Designing a minibinder against a Lachnospiraceae cytidine deaminase

A tyrosine on a surface loop is the landmark of this site, offering both an aromatic ring and a hydroxyl group. Beside it lie strands rich in small and aliphatic side chains. The target is cytidine deaminase from Lachnospiraceae, and the binder is a 67-residue miniprotein. All structures and effects described here come from computer prediction, not measurement, and real binding may differ.

Target sequence: MISPLVEAGAVSAALLTEKGNIYVGVCIDAACSLGMCAESNAIANMITNGESHIAKIVAVMPDGKTGIPCGACREFLMQLDASAGQIEILCGYETKKVVQLKMLIPDWWHTKTLNME

Starting binder: SAFFADIPDEDLDEAERRAVESMDRQGERMLENLPGGVSPEQVVRAVRSAKRVVLALFREAKAEKAG

Computed backbone of the complex, before any changes:
Amino acid sequence: MISPLVEAGAVSAALLTEKGNIYVGVCIDAACSLGMCAESNAIANMITNGESHIAKIVAVMPDGKTGIPCGACREFLMQLDASAGQIEILCGYETKKVVQLKMLIPDWWHTKTLNME
Amino acid sequence: SAFFADIPDEDLDEAERRAVESMDRQGERMLENLPGGVSPEQVVRAVRSAKRVVLALFREAKAEKAG
Repeated sequence: MISPLVEAGAVSAALLTEKGNIYVGVCIDAACSLGMCAESNAIANMITNGESHIAKIVAVMPDGKTGIPCGACREFLMQLDASAGQIEILCGYETKKVVQLKMLIPDWWHTKTLNME
Repeated sequence: SAFFADIPDEDLDEAERRAVESMDRQGERMLENLPGGVSPEQVVRAVRSAKRVVLALFREAKAEKAG
């Protein structure tokens, strides 16, 4: 049995592109994990295949629950294309709750702050 | 509606097959170059866990389209 500090924590991500293709990333969340390698792997696979327009994304925790992309991943997704705010995220697998990325970072730093006027 | 319902009916089996193949390939690469502090058993379990959830999403999409 591995130590509790190196608990086997597979994080995975699956994304659906606007063309209907699926790209996946798998990452082991070791004790010094930064928490974003699964999403980055999936995005890298998508980019390597010449696509950049994400329609939907889900992050999956080891316990089978869905996770919300971390703040760094949210910023990265927003920078991929102008319509990234429309990306749908599965927030709750059991509840089937879906939100758009713009609802998680409505004030995209360098542009949204100026829109309050 | 099911999260992968936007995948066209005729493409679901292929998309699922490609997703499984990609996860298996990623696991194989990890086994060839194990990250520090990671055992082969951890890699196998990680890939199995990821596949279980992704496959469940495909199953739900197929079930919704069949109903």

That tyrosine is the target's Tyr93, and the binder's second helix meets it through Ala56, Leu57 and Glu60. The first helix lies along the target strand carrying Val24 and Val26. In the binder's opening loop, Phe3 nestles among the target's Lys56, Ile57, Val58, Ile89, Leu90 and Val98. Each mutant is compared with the parent sequence, meaning the best design up to that point, and every change refers to the binder.

1. In simulations of the complex, A50I is predicted to bind more favorably than the parent sequence. Ala50, in the second helix, only grazes the target's Ser12, whereas isoleucine lies against Ser12, Ala13, Ala14 and Val60. These small residues plausibly leave room for a larger nonpolar group. The pose shifts too, and the binder's Ser22 gains a hydrogen bond to the backbone of the target's Ile22. A50I is carried forward.

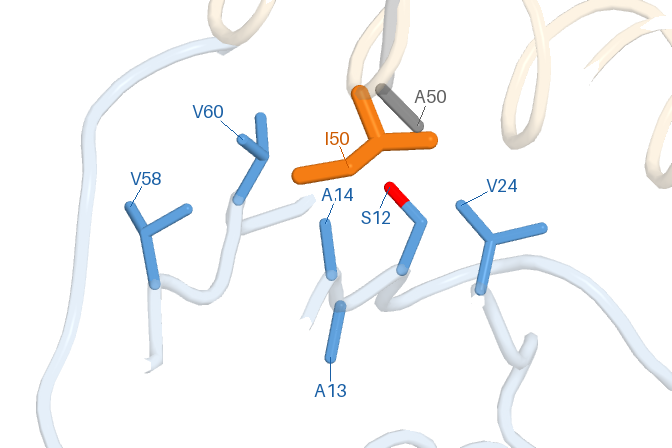
A50I near the target's Ser12, Ala13, Ala14 and Val60, with the old binder laid onto the new pose, the old side chain gray, the new one orange and target residues blue. Here and below, any dashes link polar atoms that lie close in one sampled model; the discussion ignores those that don't recur across predictions.

2. G36P is predicted to leave the binder about as potent as the parent sequence. Proline restricts the backbone far more than glycine, but neither makes lasting contact with the target from this loop between the helices. The parent stays.

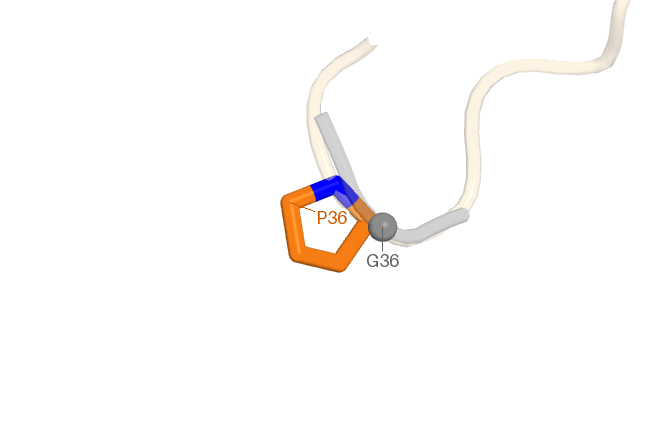
G36P, with no target residue near enough to draw.

3. With V53M, modelled binding rises. Val53, in the second helix, touches the target's Val60; methionine keeps that contact and extends to Val58 and Tyr93. Its long, flexible side chain probably spans a nonpolar patch that valine is too short to cover. V53M joins the parent sequence.

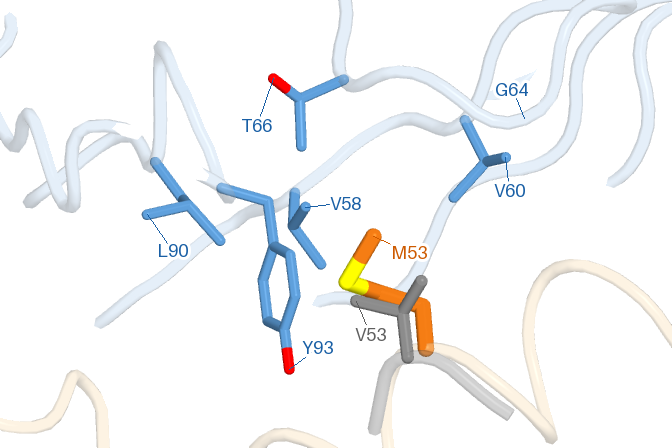
V53M beside the target's Val58, Val60, Leu90 and Tyr93.

4. The A46Q/I50V mutant is computed to bind less favorably than the parent. Gln46 adds hydrogen bonds to the target's Ser12 and the Val60 backbone, and trades alanine's contact with Val26 for Ala10. Val50 touches the same residues as isoleucine. The new bonds may not repay the cost of taking a polar group out of water, or valine may fill the space less well. Neither change is kept.

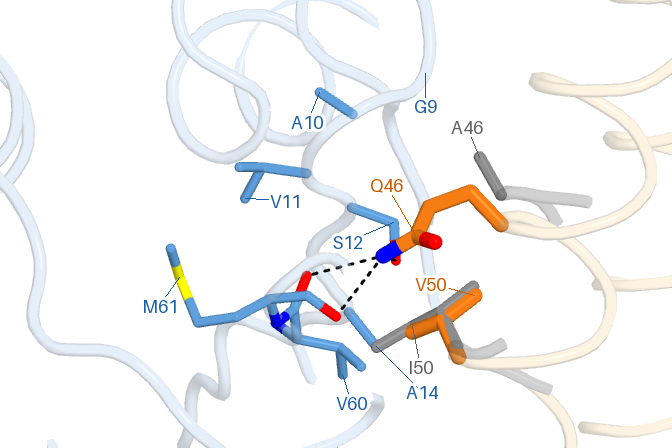
A46Q/I50V among the target's Gly9, Ala10, Ser12, Ala14 and Val60.

5. A19G/S22N is expected to make the binder more potent. In the first helix, Gly19 gives up most of alanine's contact with the target's Ile22. Asn22 preserves serine's hydrogen bond to the Ile22 backbone and also rests against Asn21 and Ile22, while the binder's Arg18 moves its hydrogen bond from Asn21 to the Lys19 backbone. A closer fit along this strand could explain the gain, but neither change is isolated. Both are retained.

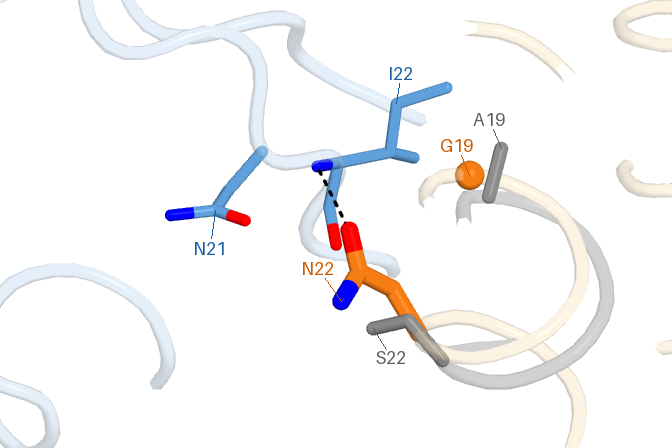
A19G/S22N next to the target's Asn21 and Ile22.

6. With R18Y/A46T, predicted binding drops sharply, and the model cannot place the binder reliably. In the parent, Arg18 bonds to the backbone of the target's Lys19, and Ala46 sits against Gly9, Ser12 and Val26. Tyrosine may be unable to replace arginine's bond, or branched threonine may crowd its neighbors, but there are no dependable new contacts to judge from. The parent stands.

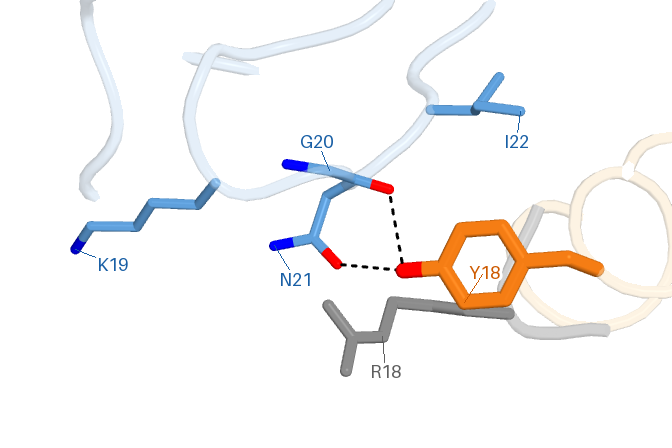
R18Y near the target's Lys19, Gly20, Asn21 and Ile22.

7. Simulated on its own, R18K is predicted to bind far less favorably. Lysine hydrogen-bonds to the target's Asn21 but lacks arginine's bond to the Lys19 backbone. Positive charge alone therefore seems insufficient; the reach and broad hydrogen-bonding group of arginine may be what counts, which would also fit the tyrosine mutant. Arg18 remains.

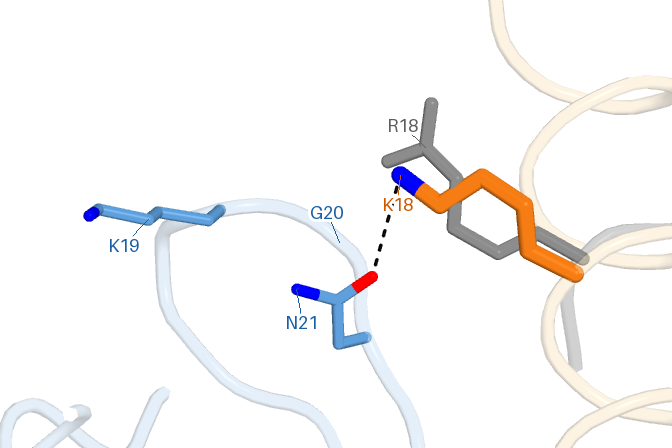
R18K beside the target's Lys19, Gly20 and Asn21.

8. A15V/R29E should render the binder more potent, according to the prediction. Both changes lie in the first helix. Val15 reaches the target's Gly20, where alanine had no lasting contact, and the binder's Val43 now meets Ala8. Position 29 stays clear of the target with either charge. Valine's added surface may help, though an effect of the charge reversal cannot be excluded. Both enter the parent sequence.

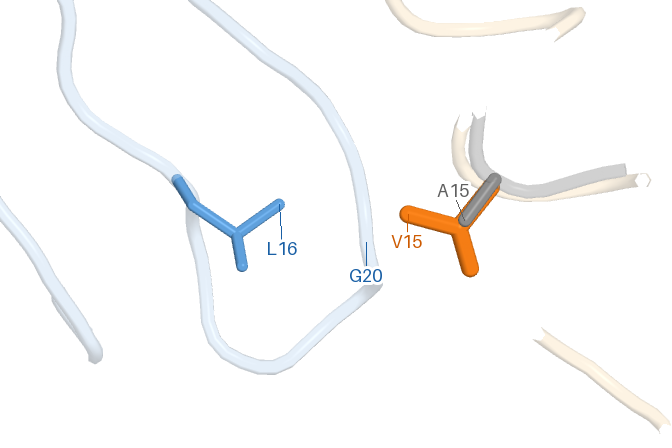
A15V near the target's Leu16 and Gly20.

9. With G36P on this newer parent, modelled binding holds steady. Again neither residue engages the target consistently, so the loop appears to tolerate stiffening without benefit. Gly36 is kept.

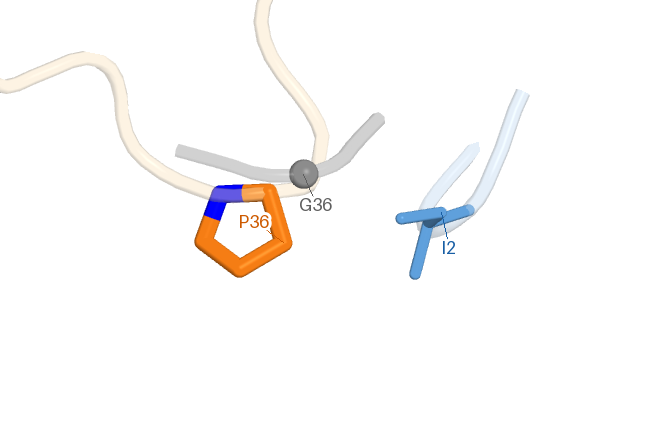
G36P with the target's Ile2 nearby.

10. P40E is computed to bind about as favorably as the parent sequence. This position, early in the second helix, is away from the interface, and the added negative charge finds no partner on the target. The change is not adopted.

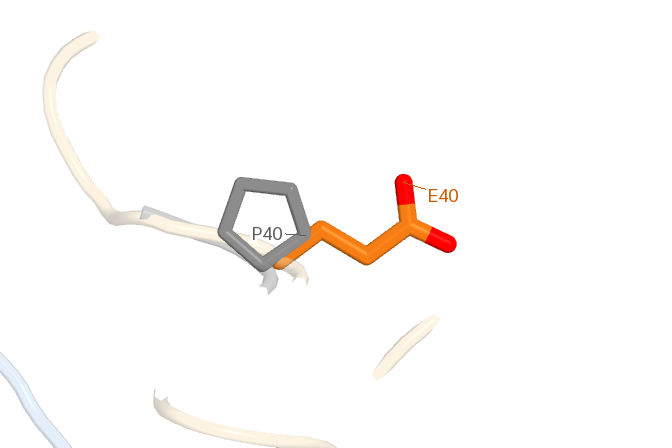
P40E, with no target residue within drawing range.

11. K65A is predicted to make the binder much less potent. Neither lysine nor alanine maintains a target contact from this end of the second helix. Elsewhere, the binder's Phe3 loses the target's Ile57, and Gln42 loses Ala8 and Gly9. The effect seems indirect, and the contacts do not explain its size. Lys65 stays.

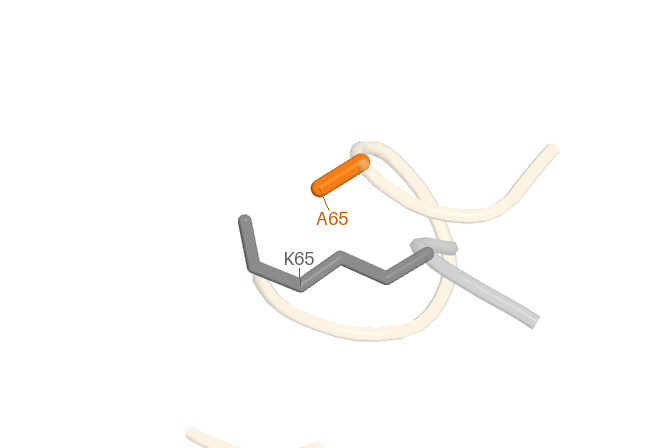
K65A, with the old binder laid onto the new pose and no target residue close enough to show.

12. With G36P/V44R, computed binding is essentially unchanged. Pro36 now touches the target's Ile2, which glycine did not, while position 44 in the second helix stays out of contact as either valine or arginine. An extra contact need not bring a gain. The parent is retained.

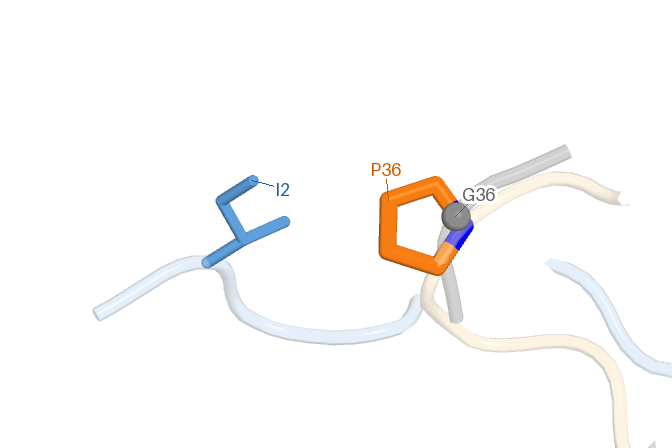
G36P alongside the target's Ile2.

13. The L31V/A56L mutant is predicted to bind far less favorably, with no trustworthy arrangement of the complex. In the parent, Ala56 touches the target's Tyr93, and Leu31 in the first helix has no lasting target contact. Leucine could crowd the tyrosine, or valine, a poorer helix former, could unsettle the binder's fold. This pair alone cannot distinguish the two, and is discarded.

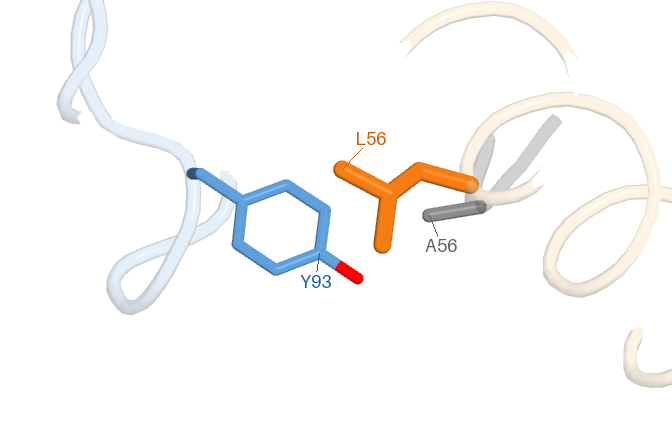
A56L near the target's Tyr93, with the mutant laid onto the earlier design's pose.

14. F3Y is expected to render the binder far less potent, and its position on the target becomes uncertain. Phe3 makes a backbone hydrogen bond to the target's Lys56 and lies among Ile57, Glu88, Ile89, Leu90 and Val98. Tyrosine adds only a hydroxyl, so this largely nonpolar pocket probably lacks the room or a partner for it. Phe3 is kept.

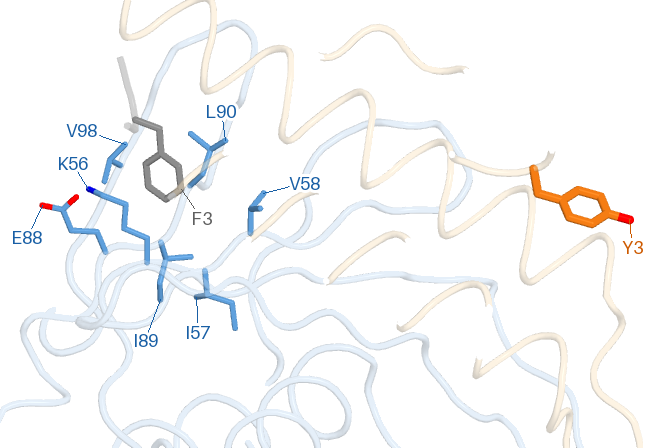
F3Y among the target's Lys56, Ile57, Ile89, Leu90 and Val98, with the mutant laid onto the earlier design's pose.

15. With A56L alone, predicted binding holds steady. Leucine only brushes the target's Tyr93, which alanine contacts more fully, and the binder's Met53 loses Val58. Since leucine is tolerated here, the loss with L31V/A56L points to L31V or to the combination. The parent is unchanged.

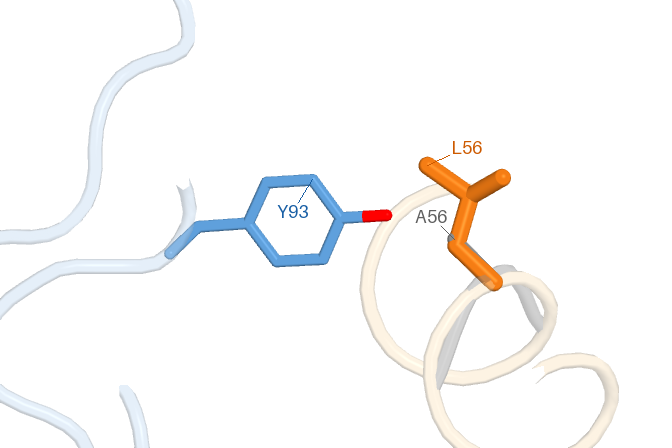
A56L beside the target's Tyr93.

16. From simulation, the A56L/E60D mutant is expected to bind about as favorably as the parent. Leu56 rests against the target's Tyr93, as alanine does, and Asp60 reproduces both glutamate's contact with that residue and its hydrogen bond. The shorter acid evidently still reaches. Neither change is carried forward.

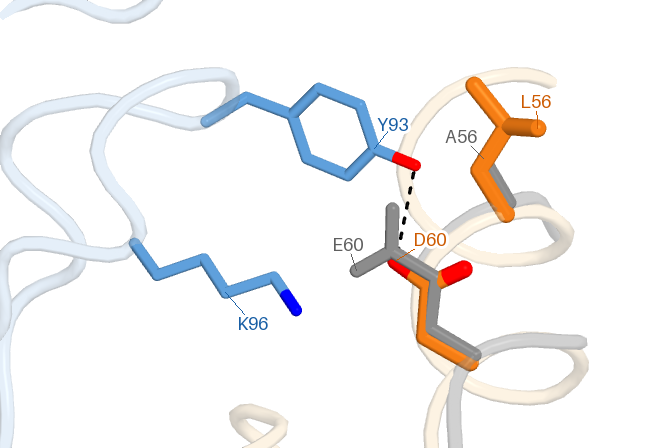
A56L/E60D near the target's Tyr93 and Lys96.

17. N22L is predicted to leave the binder much less potent. Asparagine hydrogen-bonds to the backbone of the target's Ile22, whereas leucine scarcely contacts that residue. The binder's Arg18 also loses its bond to Lys19, and Phe3 loses Ile57 and Ile89. Leucine resembles asparagine in size but has no polar group, so the bond that serine and asparagine both supply probably matters. Asn22 remains.

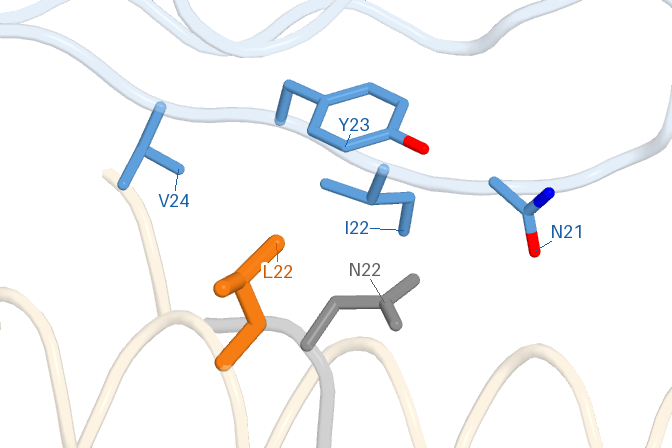
N22L by the target's Asn21, Ile22, Tyr23 and Val24.

18. With I50M/L57V, modelled binding falls steeply. Met50 keeps isoleucine's contacts and adds the target's Val24, while Val57 keeps Tyr93 but loses leucine's contact with Leu90. The binder's Val38, Val43 and Met53 each lose a contact as well, though Glu64 gains a salt bridge to the target's Lys96. Valine may be too short, or methionine may seat the helix differently. The parent sequence stands.

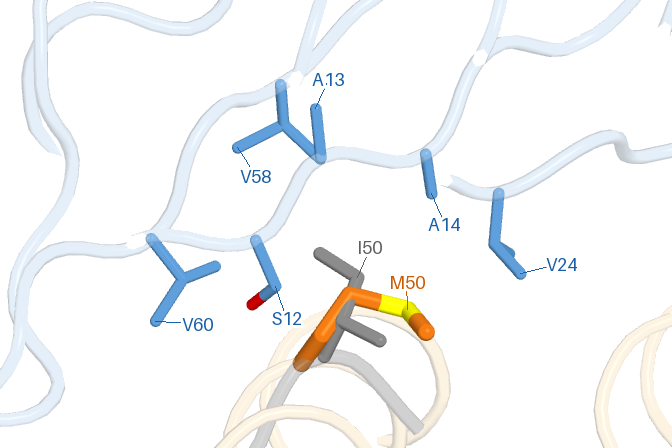
I50M over the target's Ser12, Ala13, Ala14, Val24 and Val60.

The best design overall comes from mutant 8. It carries A15V/A19G/S22N/R29E/A50I/V53M and is predicted to bind far better than the starting binder, with a confidently modelled interface.

Final binder: SAFFADIPDEDLDEVERRGVENMDRQGEEMLENLPGGVSPEQVVRAVRSIKRMVLALFREAKAEKAG

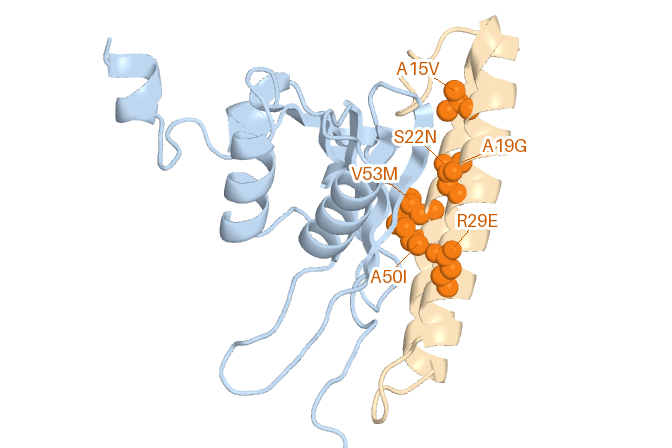
The whole final complex, with the target pale blue, the binder pale orange and side chains that differ from the start as orange spheres.

For this target, the predictions favor substantial nonpolar side chains over the strands: binder Ile50 against the target's Ser12, Ala13, Ala14 and Val60, and Met53 reaching Val58, Val60 and Tyr93. They favor phenylalanine at binder position 3, in the pocket by the target's Ile89, Leu90 and Val98. Along the first helix, they favor hydrogen bonds to the target's backbone, from Arg18 to Lys19 and from Asn22 to Ile22.

The best design also has Val15 against the target's Gly20, a small Ala46 by Gly9, and Leu57 against Leu90 and Tyr93, although these positions were changed only in pairs. Around Tyr93 there is some freedom, with alanine or leucine at binder position 56 and, alongside leucine, either acid at 60.

The predictions argue against tyrosine at binder position 3, lysine at 18 and leucine at 22. They also suggest leaving Lys65, and possibly Leu31, in place, even though neither holds a contact with the target.